User: What is the target?

Advisor: It is an NAD(P)H dehydrogenase (quinone) from Zetaproteobacteria, possibly just one domain of it. All structures and outcomes here are computational predictions, not laboratory measurements.

User: Here is the target sequence: MDVLIAYHSDYGNTKKMADAIAAGMKVASPQVSVKLQTAENTSLDDLVAADVVVFGTPVHMGSMAWQLKHLIDRAGKLWMEGLLEGKVGGVFATGGGFGGAGGGVEATMISLHSHFLEQGLVTVGFPKSLPGYADGGLQWGPYGRSGHHDGMPGSVSEGALAAARSYGAHLAEVAEKLLK

And the starting design, a 76-residue minibinder: DLQLYADAMLELVKEESNNEKALKQIAEFLKYASKRRLKRLGLDSIDADKYFDSENFLKNPEKFIREFIRAVKEAQ

Modelled complex:
């Protein structure tokens, strides 16, 4: 089973979440091949080759980072021939979360799932019973809150990393059942 | 297969070797993952809680991982 984790990261927090997802996948499915790449370094051939596609992004001004959106827009070419259809999709995000809300993280994750549905992927959410969900889970995927009170970017918590590991394990198990 | 599982667990704890909070979270995760694996193998009699108790696990993570793997290997 070949997994692509394509992400954008400004301060390393989204990369830390990606690493945790990969570690969780490798524990649940030790024979999995996981490729971690930034969105800018991800080709359309990388998307086509993967059995599982995971997208991760910081929240930028209420939405995904433009670098990931650029990859998504480039992947529009694949839609005409349905080349991503039947693959398994997963999502994760990071962000500061000012104002007591998720700072646009929910809208960001929903839009990533919407892109997967547009391309015909089987998209996978995050069950509430998994370890770490209470600390870093949303029903769409793990969320690494990293904002500081002073407006400076901080680090994702250990609880967020625990959620990311559990989501990775869940995603690998779903993909194995679906793809055989 | 079992060796690959052992290697994945050992790599995970190595990355967090001096982080007590991380190791407690990892113990809970490995407990969860191991219980699911034991069920698939029909080895439910092995008690994953014995090996991945967060208070004991953090004191010597590698020891408990190796003991768990030995128990699974011997039961197969």
């Amino acid at each position: 089973m070949d997994v692509l984790i394509a992400y954008h990261s400004d301060y390393g927090n989204t990369k830390k979440m990606a690493d945790a997802i990969a570690a969780g996948m490798k524990v649940a499915s030790p024979q999995v091949s996981v490729k971690l790449q930034t969105a800018e370094n991800t080709s359309l051939d990388d998307l086509v080759a993967a059995d599982v596609v995971v997208f991760g992004t910081p929240v930028h001004m209420g939405s995904m980072a433009w670098q990931l959106k650029h990859l998504i827009d480039r992947a529009g070419k694949l839609w005409m021939e349905g080349l991503l259809e039947g693959k398994v999709g997963g999502v994760f995000a990071t962000g500061g979360g000012f104002g007591g809300a998720g700072g646009g993280v929910e809208a960001t994750m929903i839009s990533l799932h919407s892109h997967f549905l547009e391309q015909g992927l089987v998209t996978v959410g995050f069950p509430k019973s998994l370890p770490g969900y209470a600390d870093g889970g949303l029903q769409w995927g793990p969320y690494g809150r990293s904002g500081h009170h002073d407006g400076m970017p901080g680090s994702v918590s250990e609880g967020a990393l625990a959620a990311a590991r559990s989501y990775g394990a869940h995603l690998a198990e779903v993909a194995e059942k679906l793809l055989k | 297969d079992l060796q690959l599982y052992a290697d994945a667990m050992l790599e995970l704890v190595k990355e967090e070797s001096n982080n007590e909070k991380a190791l407690k979270q990892i113990a809970e995760f490995l407990k969860y993952a191991s219980k699911r694996r034991l069920k698939r193998l029909g080895l439910d009699s092995i008690d994953a809680d014995k090996y991945f108790d967060s208070e004991n696990f953090l004191k010597n993570p590698e020891k408990f991982i190796r003991e768990f793997i030995r128990a699974v290997k011997e039961a197969q």

Where does it sit?

Advisor: Its first two helices lie against the target's helical stretches around Val27 and from Glu158 to Lys177, along with the loop residues Pro30, Leu130 and Pro131. Each substitution is made in the binder and judged against the baseline, the best design so far.

User: The binder's Asp1, in a loop, only grazes the target's Gln31. Should I expect aspartate 1 to serine to leave binding intact, or change it?

Advisor: Leave it intact, by prediction, so the baseline stays. Ser1 grazes Gln31 too, and the lost charge probably matters little at the edge of the site.

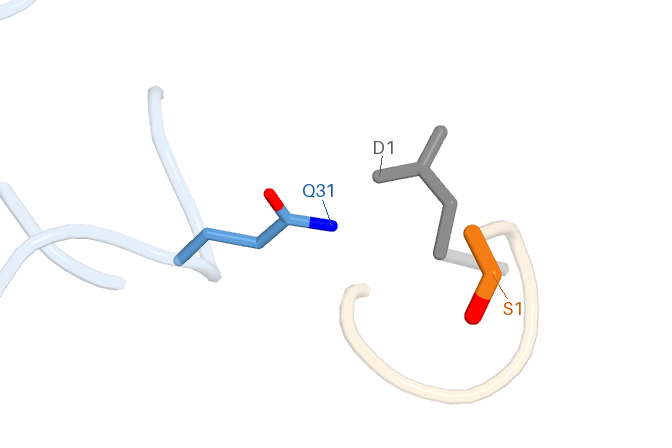
Aspartate 1 to serine near Gln31, with the old side chain gray, the new one orange and the target's residues blue. Throughout, dashed lines are the polar contacts of just the one model drawn; the text goes by what most predictions agree on, which may be fewer bonds.

User: Tyr5, in helix 1, rests on the target's Val27 and Pro30. Phe29, in helix 2, nestles among its Gly24, Val27, Arg165, Ser166 and Ala169. Which direction does predicted binding move with tyrosine 5 to phenylalanine plus phenylalanine 29 to leucine?

Advisor: Downward, so neither is kept. Phe5 retains both contacts, while Leu29 reaches only Arg165, which the binder's Ile26 now also meets. Thinner packing may contribute, but this design cannot separate the two substitutions.

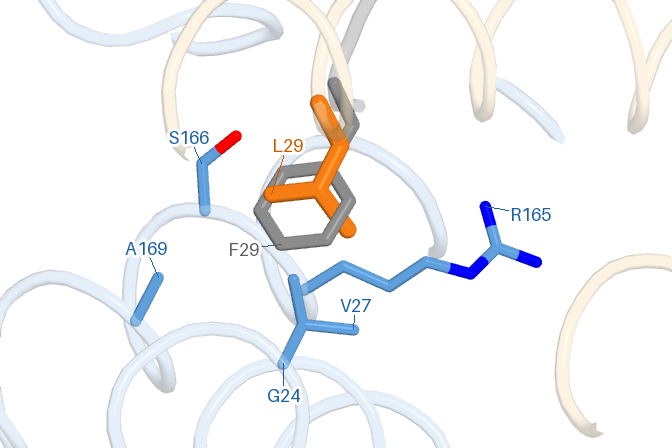
Phenylalanine 29 to leucine, with the target's Gly24, Val27, Arg165, Ser166 and Ala169.

User: At those same positions, would tyrosine 5 to asparagine with phenylalanine 29 to tyrosine be a step backward?

Advisor: Yes, predicted binding worsens greatly, and the binder can no longer be placed reliably. Asparagine gives up a ring, and tyrosine brings a hydroxyl to a largely nonpolar patch. Either could be responsible.

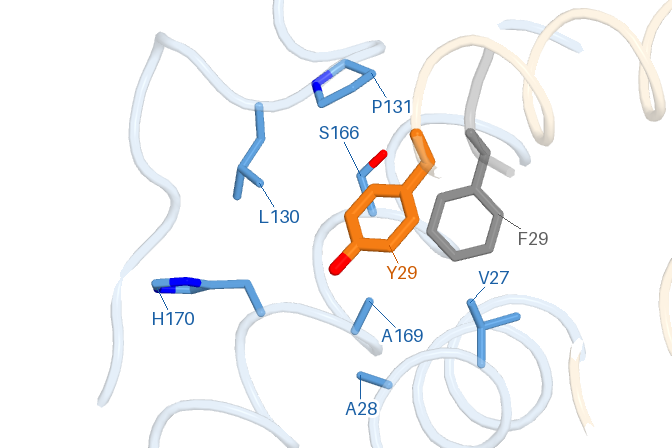
Phenylalanine 29 to tyrosine, with target residues including Val27, Ser166, Ala169 and His170.

User: Arg36, in helix 2, forms a salt bridge with the target's Glu173, though it also lies near the positive Lys177. Does phenylalanine 29 to valine with arginine 36 to lysine strengthen the binder's hold?

Advisor: No, computed binding gets much weaker, with no trustworthy arrangement of the complex. Valine may be too short for the patch, or lysine may pair less well with Glu173. Both are dropped.

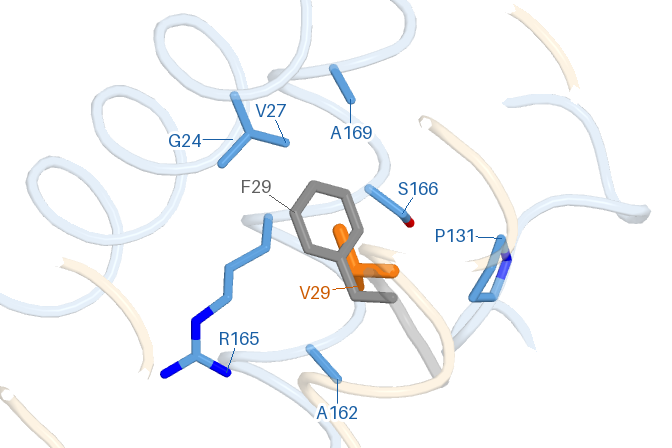
Phenylalanine 29 to valine, with target residues including Gly24, Val27, Arg165 and Ala169.

User: Ala22, in helix 2, just brushes the target's Glu158 and Arg165. Does alanine 22 to lysine weaken or strengthen binding?

Advisor: Weakens it, in the prediction. Lys22 lies against Glu158 without forming a salt bridge, and the binder's Asn19 loses its hydrogen bond to that glutamate. Opposite charges alone do not guarantee a useful pair.

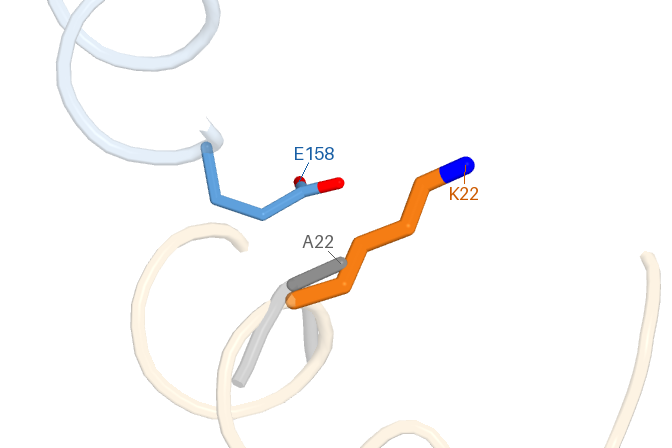
Alanine 22 to lysine beside the target's Glu158.

User: Should I expect alanine 22 to asparagine, at the same spot, to leave binding intact or change it?

Advisor: Change it for the worse, as modelled. Asn22 also presses against Glu158, without hydrogen bonding to it. Both larger polar residues lose ground, which suggests this position suits something small, so alanine stays.

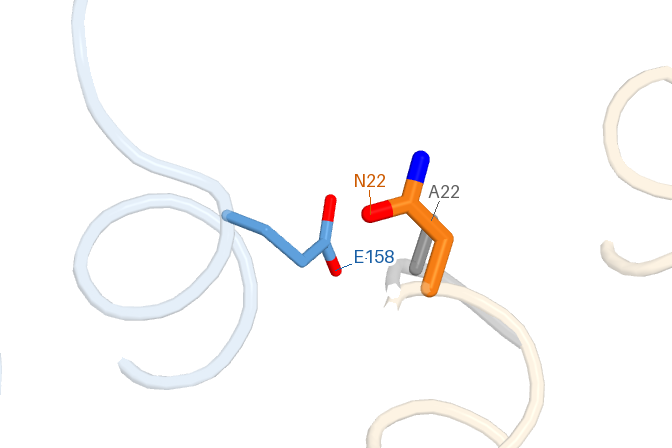
Alanine 22 to asparagine beside the target's Glu158.

User: Arg37, in helix 2, skims the target's Ala28 and Pro30. Which direction does binding move with arginine 37 to lysine plus phenylalanine 29 to tryptophan, in the patch by Val27?

Advisor: Sharply downward by prediction, and the binder's position becomes uncertain. Tryptophan's double ring may be too bulky there, although the lysine's share is unknown.

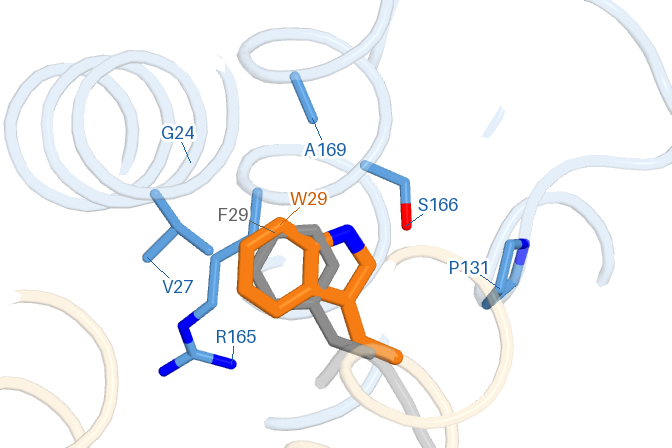
Phenylalanine 29 to tryptophan, with target residues including Gly24, Val27, Pro131 and Arg165.

User: Leu12, in helix 1, leans on the target's Arg165. Would leucine 12 to isoleucine be a step backward?

Advisor: No, the prediction is more like standing still. Ile12 keeps that contact and adds the target's Ala23, while the binder's Ile26 meets Arg165. Two similar hydrophobic residues seem to serve equally well, and the baseline keeps leucine.

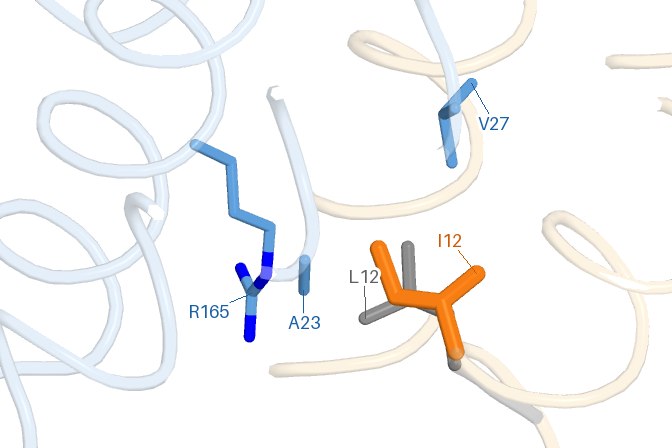
Leucine 12 to isoleucine, with the target's Ala23, Val27 and Arg165.

User: Does phenylalanine 29 to lysine, alone, strengthen the hold where the ring lies between the target's Val27 and Arg165?

Advisor: No, modelled binding gets far weaker, and no dependable placement emerges. This time position 29 alone is responsible. Lysine would put a positive charge on a largely nonpolar surface beside the positive Arg165, a likely mismatch.

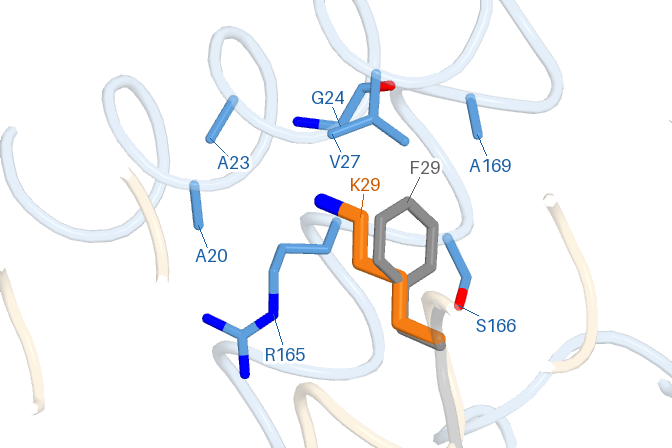
Phenylalanine 29 to lysine, laid onto the earlier design's pose, with target residues including Gly24, Val27 and Arg165.

User: Gln25, in helix 2, rests against the target's Ala162. Does glutamine 25 to asparagine weaken or strengthen binding?

Advisor: Strengthens it, by prediction, and this becomes the baseline. Asn25 still touches Ala162, and now also meets the target's Glu158 and hydrogen bonds to it. The binder's Asn19 gives up its own bond to Glu158, and Ile26 settles against Arg165. The shorter side chain plausibly holds its amide in a better place for the glutamate.

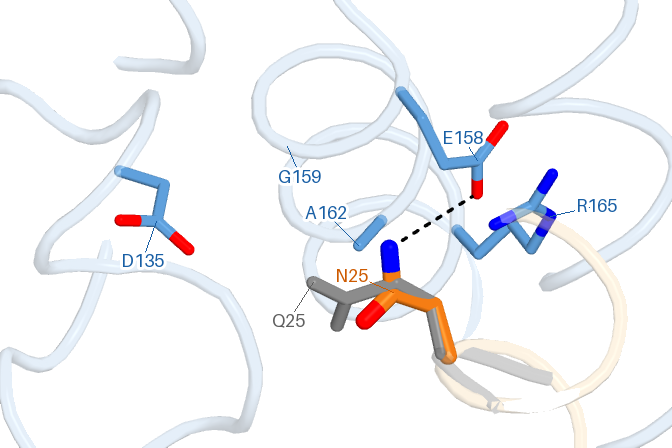
Glutamine 25 to asparagine, with target residues including Glu158, Ala162 and Arg165.

User: With Asn25 in place, Phe29 still fills its patch. Should I expect phenylalanine 29 to leucine, by itself, to leave binding intact or change it?

Advisor: Leave it intact, as computed. Leu29 touches only the target's Arg165, and the binder's Ala8 loses contact with the target's Val27, so the contacts do not explain the tolerance. Perhaps a fairly large hydrophobic residue is enough. The earlier loss involved Phe5 and a different baseline, so it cannot be pinned on leucine alone. Phe29 stays.

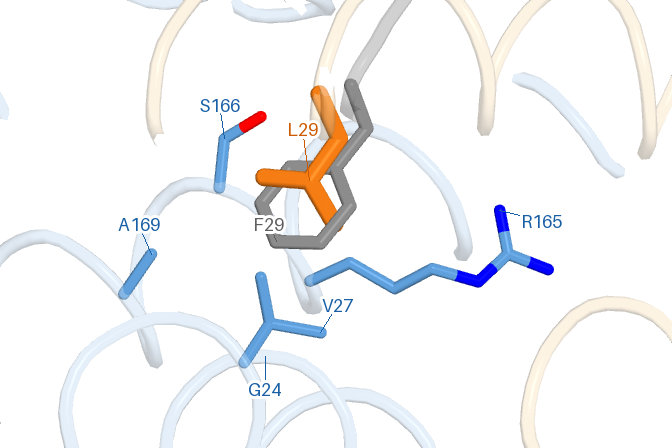
Phenylalanine 29 to leucine, with the target's Gly24, Val27, Arg165, Ser166 and Ala169.

User: In helix 2, Leu30 sits against the target's Val27, and Ala33 only just reaches it. Which direction does binding move with leucine 30 to phenylalanine plus alanine 33 to valine?

Advisor: Upward, in the prediction, and both join the baseline. Phe30 keeps the Val27 contact, and Val33 fits against the target's Ala28. Larger nonpolar side chains probably cover this hydrophobic stretch more fully, though neither can be credited separately.

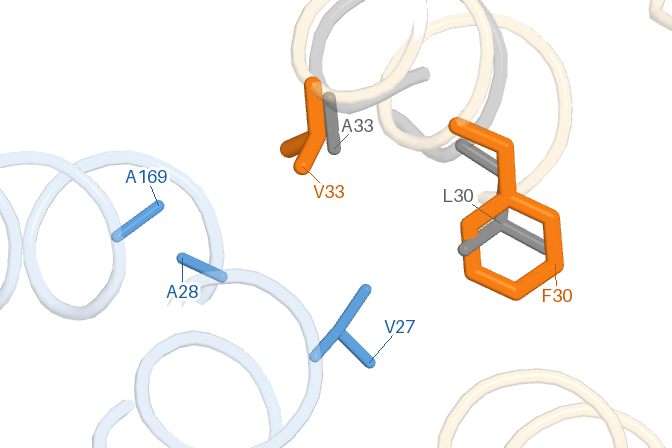
Leucine 30 to phenylalanine and alanine 33 to valine, with the target's Val27, Ala28 and Ala169.

User: Tyr5 still lies on the target's Val27 and Pro30, and Arg40, in helix 2, forms a salt bridge with its Glu173. Would tyrosine 5 to phenylalanine with arginine 40 to lysine be a step backward?

Advisor: No, predicted binding holds level, and the baseline stands. Phe5 keeps only Val27, Lys40 merely brushes the target's Glu173 and Glu176, and the binder's Val33 leaves Ala28. Those losses carry no clear cost, suggesting that neither the hydroxyl nor this salt bridge is essential.

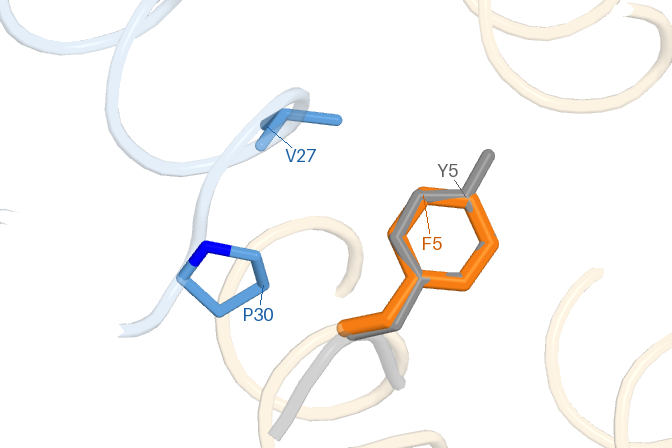
Tyrosine 5 to phenylalanine, with the target's Val27 and Pro30.

User: In this baseline, Asp1 has no steady contact with the target. Does aspartate 1 to serine strengthen the hold here?

Advisor: No, computed binding stays roughly where it was. Ser1 makes only glancing contact with the target's Gln31, probably too little to matter, and is not kept.

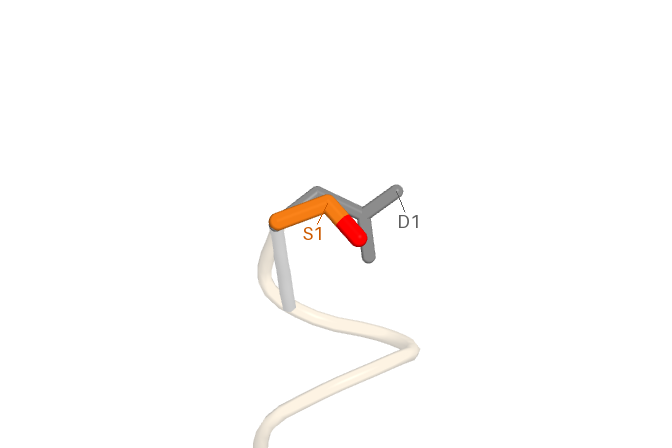
Aspartate 1 to serine, with no target residue close enough to be drawn.

User: Glu74, in helix 4, also lacks a steady target contact. Does glutamate 74 to lysine weaken or strengthen binding?

Advisor: Neither; the prediction is steady, and the baseline is unchanged. Lys74 stays clear of the target too, which likely explains why reversing the charge does so little. Elsewhere, the binder's Glu16 comes near the like-charged Glu158 of the target, with no evident penalty.

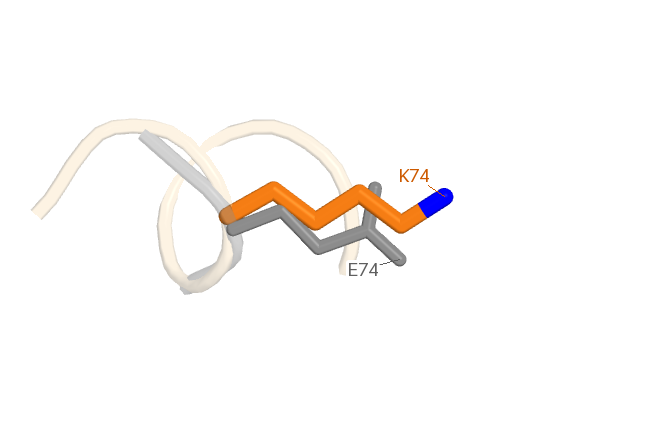
Glutamate 74 to lysine, with no target residue close enough to be drawn.

User: Leu4, in helix 1, touches the target's Pro30, and Phe29 occupies its usual patch. Should I expect leucine 4 to lysine with phenylalanine 29 to leucine to leave binding intact, or change it?

Advisor: Leave it intact, as modelled, so neither is adopted. Lys4 lies along the target's Pro30 and Gln31, perhaps using its carbon chain much as leucine does. Leu29 meets the target's Val27 and Arg165, while the binder's Val33 gains contact with Val27 and Ala8 loses it. Leucine again appears adequate at 29.

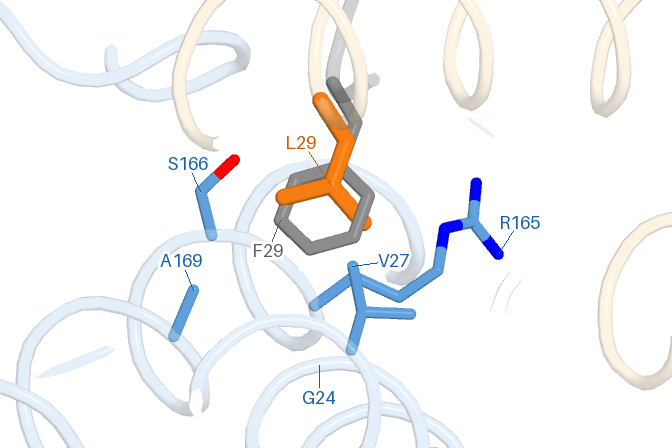
Phenylalanine 29 to leucine, with the target's Gly24, Val27, Arg165, Ser166 and Ala169.

User: Which design is best overall?

Advisor: The one carrying glutamine 25 to asparagine, leucine 30 to phenylalanine and alanine 33 to valine. It is predicted to bind far better than the start, with a confidently modelled interface.

Its sequence is: DLQLYADAMLELVKEESNNEKALKNIAEFFKYVSKRRLKRLGLDSIDADKYFDSENFLKNPEKFIREFIRAVKEAQ

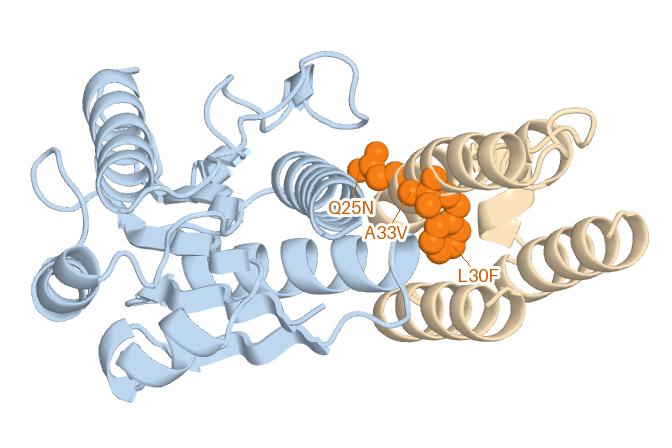
The final complex, with the target pale blue, the binder pale orange and the side chains that differ from the start as orange spheres.

User: What does this target want from a binder?

Advisor: The predictions favor a hydrophobic core with polar partners around it. Binder position 29 suits phenylalanine, spanning the target's Gly24, Val27, Arg165, Ser166 and Ala169, with leucine tolerated once Asn25 is present. Phe30 and Val33 together extend the nonpolar cover over the target's Val27 and Ala28. The binder's Tyr5 and Ala8 also meet Val27, and its Tyr32 rests on the target's Leu130 and Pro131.

On the polar side, they favor asparagine at 25, hydrogen bonded to the target's Glu158, and a small alanine at 22. The binder's Arg36 and Arg40 pair with the target's Glu173, though the second bridge appears dispensable. Binder positions 1, 4, 12 and 74 accept the substitutions tried.

The predictions argue against lysine or asparagine at 22, and most strongly against lysine at 29. Tyrosine, valine and tryptophan at 29 also look risky, though each appears only alongside a second substitution.